# Mutational analysis of a nanobody designed against riboflavin kinase

The target is a riboflavin kinase from the Patescibacteria group, possibly a single domain of the protein. The site combines lysine-rich loops with largely hydrophobic strand and helix surfaces. All structures are models, and all effects on binding are predicted from them rather than measured.

Target sequence: MYQFSGRVITGEGRGKKIGFPTANIDNQSLNLNYGVYLVELLIGAEKTYYQGLLHFGPKKTFNDIISTEIFIDKFSKEIYGQNLKIKVVKKIRNIKKFKNLEDLIRQMNRDKEYLK

Starting nanobody: QVKLEESGGGLVQAGGSLRLSCAASGSTFILKGMGWFRQAPGKEREFVADIDLGGGRTYYADSVKGRFTIYRDNYKNTVYLQMNSLKPEDTAVYYCNADVGMFGLDYWGQGTQVTVSS

This is the structural model for those sequences.
């Protein structure tokens, strides 16, 4: 099972208002193919595992800037600057291109179905 | 949705400076990054610069490092590209781009022409 660590460089994110707050992680050198993954993670010194959805890949349609972003299920606290320890459980899909926000939200809701 | 409006383009002599502006309107709360691409005649659109709206981290293409600076206005959903030491090779239509950070959804402006004369 692949595991990695990273520090949160942005907190709950601007996606909170559309139901998908995400944290950006300062580690982009992952031994993973680009994609969306089901993950489990520890936040800081906490001993309780959370589930999440990891996005790893280009942040824009037309550039090579790589982003590591995690949606953390059942979590709403500010975590900017905290270290995350992340276990990759499985790949749930490849990165997709969307034409509008509605289609993106629909896909993110399908992705959430992997969370228990 | 989000709309992006660029301004600040024009004609300038080599060695000169311009500042481009991109104002975002609409559902701007969803945006996680804003930046600039450019397209010269007969060439593909290429990345220029980007800024993360949350943490302010900046990214630059190698061809513009040290000459261009991207920054934001905290209150106006506006991103700026300060372009110094301009070269004829910088001549292009400059497009504002914005992303929602969650993959595969970008917004684009109409473009603003920058022409650098020798």
């Amino acid at each position: 099972m692949y595991q990695f660590s990273g520090r949160v460089i942005t907190g709950e994110g601007r996606g909170k208002k559309i139901g998908f707050p995400t944290a950006n992680i300062d580690n982009q050198s992952l031994n993973l193919n680009y994609g969306v993954y089901l993950v489990e993670l520890l936040i800081g010194a906490e001993k309780t595992y959370y589930q999440g959805l990891l996005h790893f890949g280009p942040k824009k349609t037309f550039n090579d800037i790589i982003s590591t972003e995690i949606f953390i299920d059942k979590f709403s606290k500010e975590i900017y600057g905290q270290n995350l320890k992340i276990k990759v459980v499985k790949k749930i899909r490849n990165i997709k291109k969307f034409k509008n926000l509605e289609d993106l939200i629909r896909q993110m809701n399908r992705d959430k179905e992997y969370l228990k | 949705q989000v709309k992006l409006e660029e301004s600040g383009g024009g004609l300038v002599q080599a060695g000169g400076s311009l500042r481009l502006s991109c104002a975002a309107s609409g559902s701007t709360f969803i945006l996680k990054g804003m930046g600039w691409f450019r397209q010269a005649p007969g060439k593909e659109r290429e990345f220029v610069a980007d800024i993360d709206l949350g943490g302010g981290r900046t990214y630059y293409a190698d061809s513009v490092k040290g000459r261009f600076t991207i920054y934001r206005d905290n209150y106006k959903n506006t991103v700026y590209l300060q372009m110094n030491s301009l070269k004829p090779e910088d001549t292009a239509v400059y497009y504002c781009n914005a992303d929602v950070g969650m993959f595969g959804l970008d917004y684009w402006g109409q473009g603003t022409q920058v022409t650098v004369s020798s």

Numbering is sequential along each chain and follows no antibody scheme. Each mutant is built on the working design, the best sequence so far.

## 1. R57P and G101V

Where R57P and G101V are made, predicted affinity is preserved. CDR2 Arg57 only grazes target Ile9, whereas proline packs against it. In CDR3, valine exchanges glycine's marginal contact with target Glu69 for packing on Gly15. Losses elsewhere, including the salt bridge from binder Lys32 to target Glu69, may offset these gains. Neither mutation is kept.

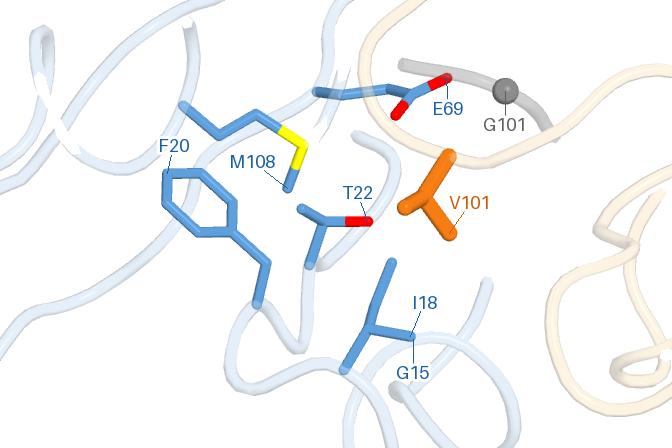
G101V near target Gly15 and Glu69, with the old residue gray, the new one orange and target residues blue. Dashes in these pictures mark polar contacts in a single prediction; only those that persist from model to model count as bonds in the text.

## 2. D99L and M102H

Engineered into the working design, D99L and M102H greatly loosen predicted binding and are discarded. In CDR3, Asp99 forms salt bridges with target Lys59 and Lys60, while Met102 lies against target Thr22, His55 and Met108. The mutant cannot be placed reliably, but leucine's inability to pair with lysine is a plausible cost.

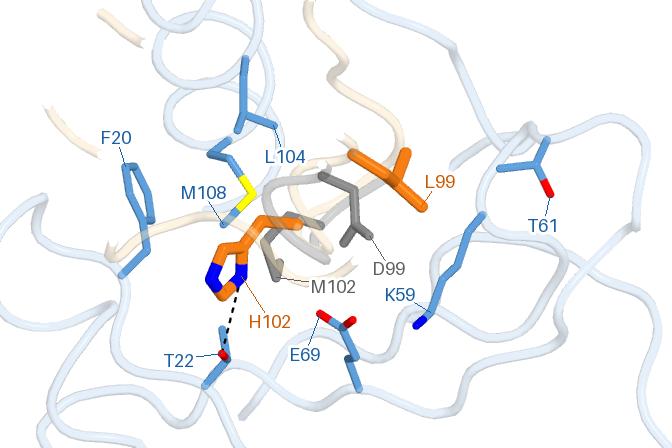
D99L and M102H with target Thr22, Lys59 and Met108.

## 3. D50M and Y107A

D50M with Y107A gives a much worse predicted binder, which is dropped. CDR2 Asp50 also pairs with target Lys59 and Lys60, whereas CDR3 Tyr107 hardly reaches target Leu101. Loss of the carboxylate is the likelier cause, although no dependable model of the complex emerges.

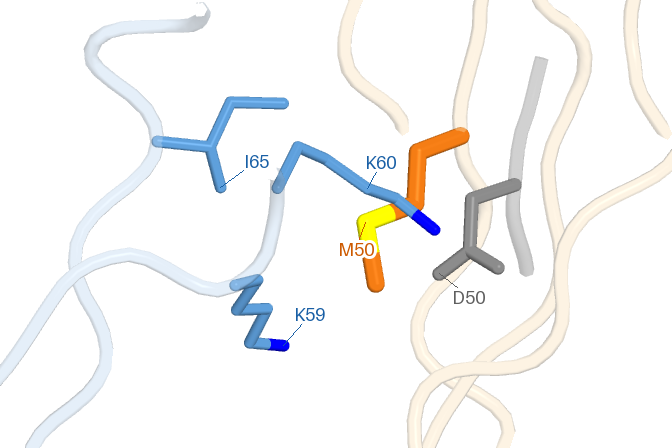
D50M beside target Lys59, Lys60 and Ile65.

## 4. F29Y and Y59I

The F29Y/Y59I mutant keeps its predicted affinity. CDR1 residue 29 still rests on target Lys17, and CDR2 residue 59 on target Ile65, suggesting that either contact accepts other side chains with nonpolar surface. Binder Asp52 loses its salt bridge to target Lys59 without evident net cost. The working design stands.

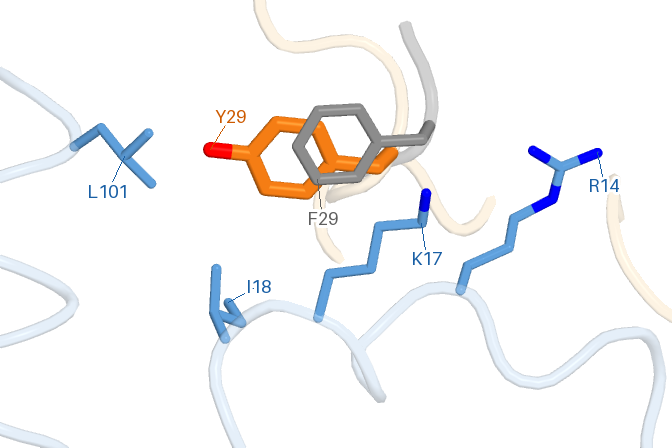
F29Y near target Lys17 and Ile18.

## 5. M34Q and L53D

With M34Q and L53D in place, computed affinity holds about level. CDR1 Met34 brushes target Lys60, and glutamine finds no lasting partner. CDR2 residue 53 stays at the fringe of target Arg14, so the added negative charge yields no salt bridge. Neither mutation is retained.

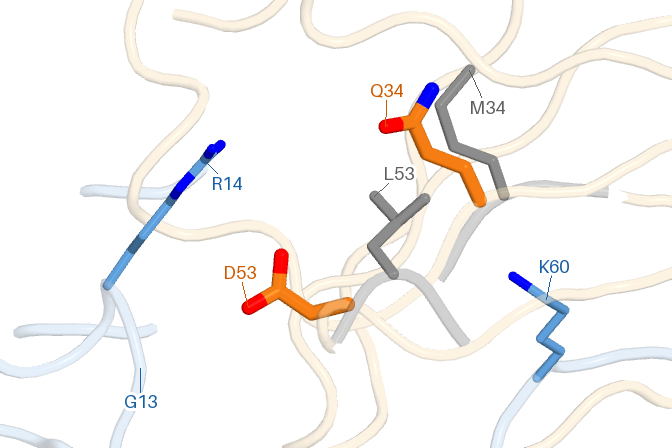
M34Q and L53D with target Gly13, Arg14 and Lys60.

## 6. G55H and A98E

Introducing G55H and A98E sharply weakens modelled binding, and both are rejected. CDR2 Gly55 and CDR3 Ala98 make only glancing contact with target Thr10 and Lys60, respectively, and the mutant's placement is uncertain. These contacts do not explain the loss; larger side chains might disturb the binder's loops.

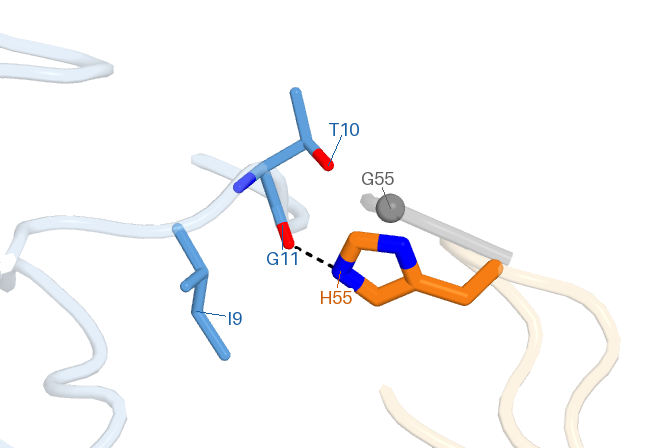
G55H near target Ile9, Thr10 and Gly11.

## 7. K32Q and L53Q

K32Q with L53Q brings essentially no change in predicted binding. CDR1 Lys32 hydrogen-bonds to target Thr22 and Asn24 and pairs with Glu69. Glutamine keeps the Asn24 bond and leans on target Arg14, while CDR2 Gln53 loses leucine's faint contact there. The charge at binder position 32 thus appears dispensable. The pair is not adopted.

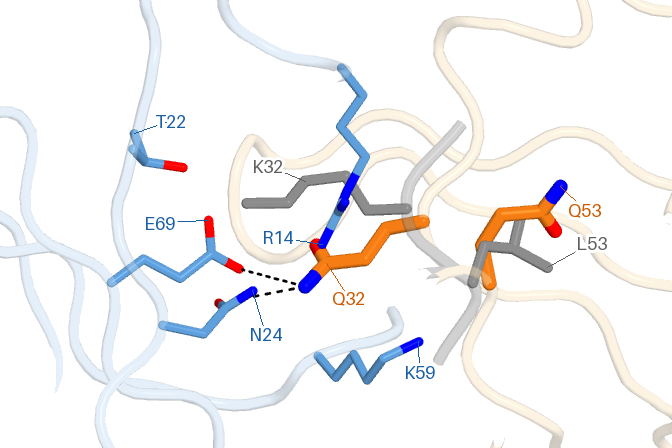
K32Q and L53Q with target Arg14, Thr22, Asn24 and Glu69.

## 8. M102Y and L105H

The M102Y/L105H mutant loses much of its predicted affinity and is set aside. In CDR3, Met102 contacts target Thr22, His55 and Met108, and Leu105 contacts target Asn100, Leu101 and Leu104. No trustworthy pose results. Both replacements bring polar groups toward partly hydrophobic surfaces, and either could be responsible.

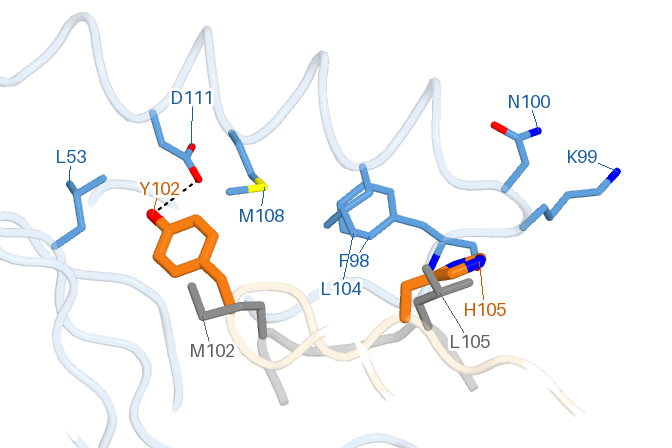
M102Y and L105H among target Leu53, Asn100, Leu104 and Met108.

## 9. I30E, N97A and Y107R

Where I30E, N97A and Y107R are combined, predicted affinity falls steeply, and none is kept. CDR1 Ile30 sits against target Ile18 and Leu101, framework Asn97 hydrogen-bonds to target Lys60, and CDR3 Tyr107 is peripheral. The new geometry is unresolved, but placing charge on a hydrophobic patch and removing a hydrogen bond could both hurt.

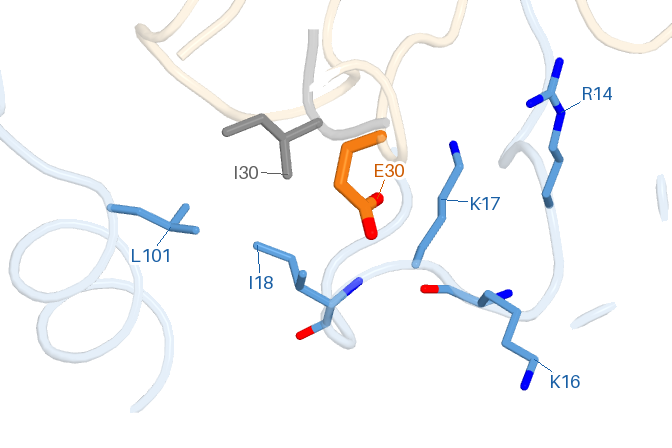
I30E near target Ile18 and Leu101.

## 10. F29K and R57K

Built into the working design, F29K and R57K preserve predicted binding. Binder Lys29 packs on target Lys17 despite their like charges, perhaps through its aliphatic stem. Binder Lys57 gives up only arginine's slight contact with target Ile9. The working design is unchanged.

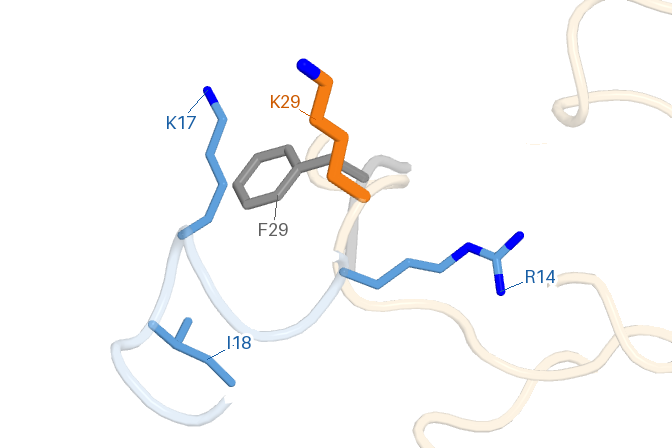
F29K beside target Arg14, Lys17 and Ile18.

## 11. L31Y, Y59W and D99E

L31Y, Y59W and D99E yield a worse predicted binder and are dropped. Beforehand, the CDR1 Leu31 backbone bonds to target Arg14, binder Tyr59 meets target Ile65, and binder Asp99 bridges target Lys59 and Lys60. Glutamate keeps the charge but may be too long, although no reliable pose is available and the bulkier aromatics could also be responsible.

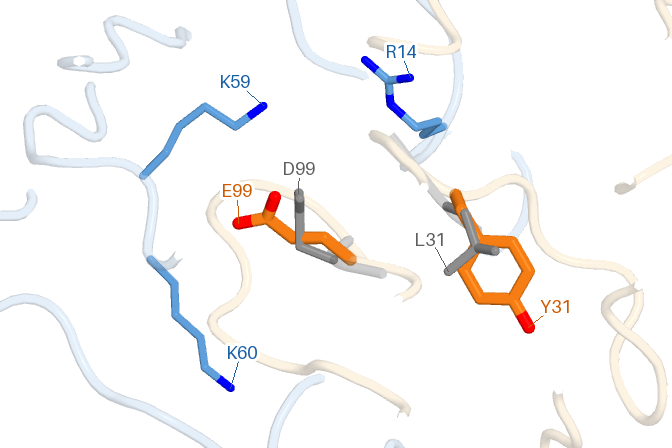
D99E and L31Y with target Arg14, Lys59 and Lys60.

## 12. G101S and D106E

The G101S/D106E mutant gains predicted affinity and becomes the working design. In CDR3, Ser101 hydrogen-bonds to target Glu69, which glycine scarcely reaches. Binder Glu106 retains aspartate's packing on target Lys60 and its bonds to the Thr61 backbone and side chain, while adding packing on Thr61. Either the new hydroxyl or the longer reach could account for the gain.

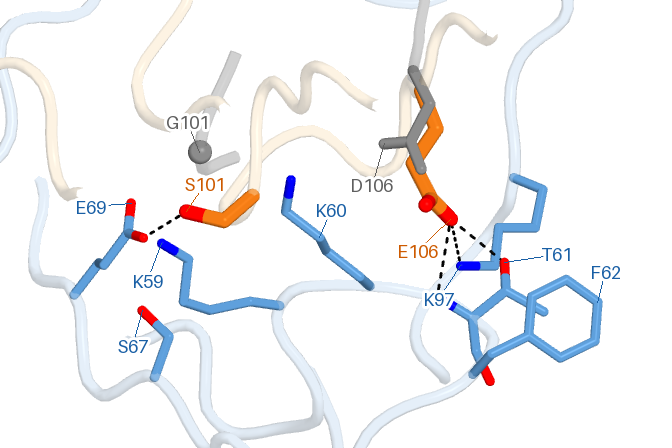
G101S and D106E with target Lys60, Thr61 and Glu69.

## 13. T28L, L31F and E106L

When T28L, L31F and E106L are made, computed affinity drops sharply, and all are discarded. CDR1 Thr28 skims target Arg14, to which binder Leu31 bonds through its backbone. The mutant has no convincing pose. Leucine cannot reproduce the hydrogen bonds from binder Glu106 to target Thr61, making E106L the leading suspect.

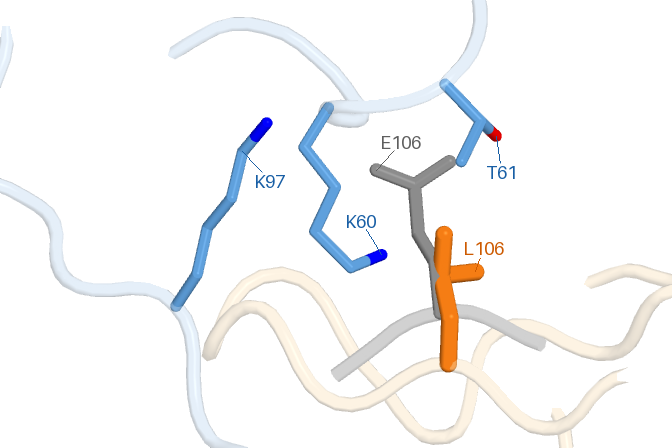
E106L near target Lys60, Thr61 and Lys97.

## 14. F29D, S101A and F103N

Added to the working design, F29D, S101A and F103N tighten predicted binding and are carried forward. Binder Asp29 stays against target Lys17, now with complementary charge, and gains a backbone hydrogen bond to Gly15. Binder Lys32 adds a bond to the target Thr22 backbone.

CDR3 meanwhile sheds contacts. Ala101 loses the bond to target Glu69, and Asn103 trades phenylalanine's packing on target Leu104 and Met108 for light contact around Pro58 and Ile95. The CDR1 gains may outweigh this, or asparagine may better suit these loops.

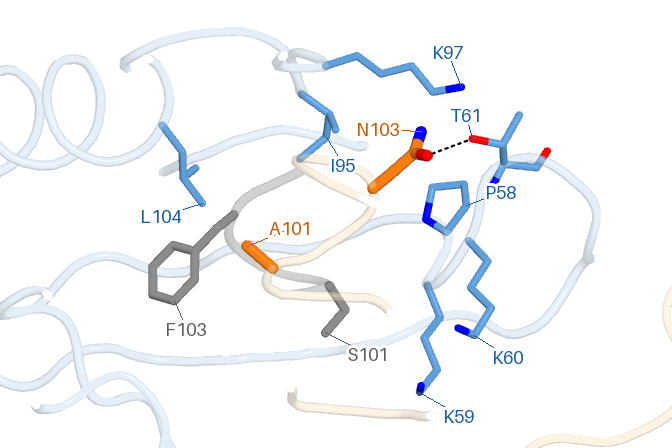
F103N and S101A near target Pro58, Ile95 and Leu104, with the old binder superposed on the new pose.

## 15. D29R, G54V and N103R

D29R, G54V and N103R produce a worse predicted binder, which is not kept. Light contacts become firmer: CDR2 Val54 packs on target Thr10 and Arg14, and CDR3 Arg103 on target His55 and Lys59. However, binder Arg29 loses the backbone bond to target Gly15 and puts positive charge beside Lys17. Repulsion from the basic site may outweigh the extra packing.

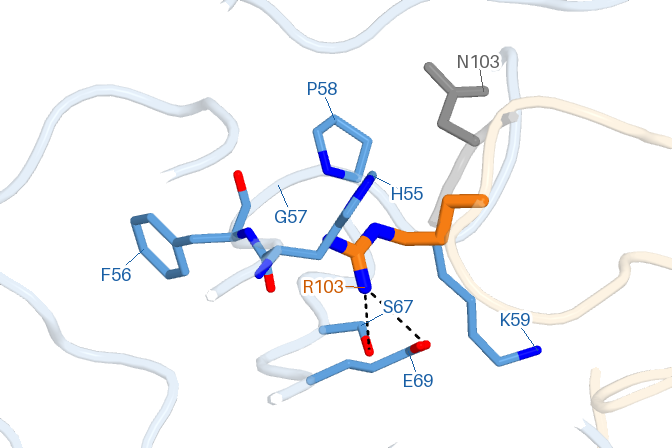
N103R near target His55, Pro58 and Lys59.

## 16. D52L and M102F

The D52L/M102F mutant gains greatly in predicted affinity and becomes the working design. CDR2 Leu52 replaces a salt bridge to target Lys59 with packing on Ile9, Thr10, Asn24 and Lys59. Binder Met102 by now rests only on target His55, whereas phenylalanine nestles among Phe20, Thr22, Val36, Leu53, Leu54, His55 and Glu69, its backbone bonding to the last two.

Binder Gly54 also gains a backbone bond to target Gly11, and framework Arg72 a salt bridge to target Glu12. Filling a largely hydrophobic pocket with a rigid ring probably matters, but neither mutation is tested alone.

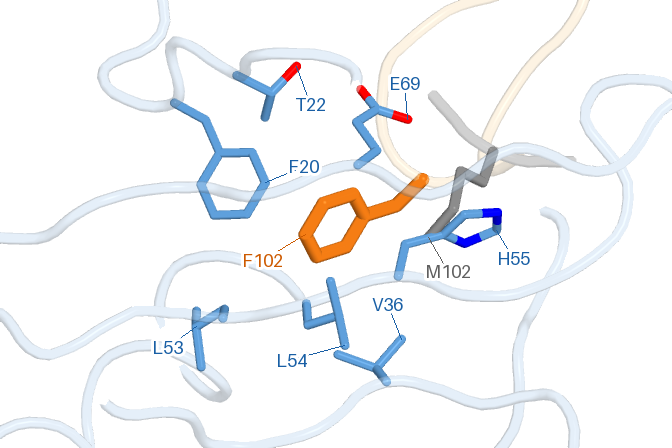
M102F among target Phe20, Val36, Leu53 and His55.

## 17. N103F and G104D

Where N103F and G104D are made, predicted affinity falls markedly, and both are rejected. Binder Asn103 now hydrogen-bonds to target Lys97 and the Pro58 backbone, whereas phenylalanine finds no stable contact. Binder Asp104 keeps glycine's backbone bond to target Phe98 and adds packing on Lys96. The lost polar bonds are a likely cause, though replacing glycine could also strain CDR3.

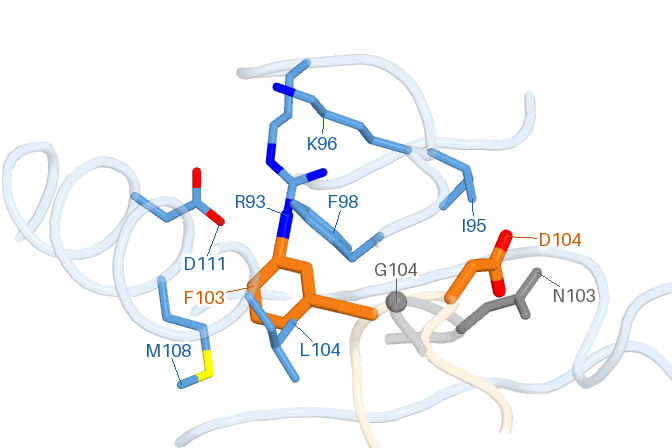
N103F and G104D near target Ile95, Lys96 and Phe98.

## Final design and interface preferences

Mutant 16 is the best design, with a confidently modelled interface and far better predicted binding than the start. It carries F29D, D52L, G101A, M102F, F103N and D106E.

Final sequence: QVKLEESGGGLVQAGGSLRLSCAASGSTDILKGMGWFRQAPGKEREFVADILLGGGRTYYADSVKGRFTIYRDNYKNTVYLQMNSLKPEDTAVYYCNADVAFNGLEYWGQGTQVTVSS

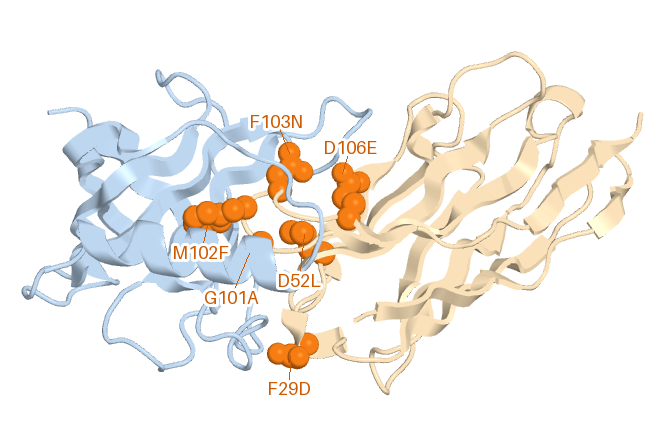
The final complex, with the target pale blue, the binder pale orange and side chains differing from the start as orange spheres.

Because mutations are tested in groups, individual preferences remain inferences. The predictions favor hydrophobic anchors on the binder: Phe102 in the pocket around target Phe20 and His55, Leu52 beside target Ile9, and Ile30 and Leu105 against target Leu101. They also favor acidic or neutral polar side chains facing the basic loops: Asp50 and Asp99 at target Lys59 and Lys60, Glu106 at target Thr61 and Lys97, Asn103 at target Pro58 and Lys97, and Asp29 near target Lys17.

Binder positions 32, 53 and 57 appear more tolerant. The predictions argue against removing the acids at 50, 99 or 106, placing polar groups at 30, 102 or 105, and adding bulk at 55, 98 or 103.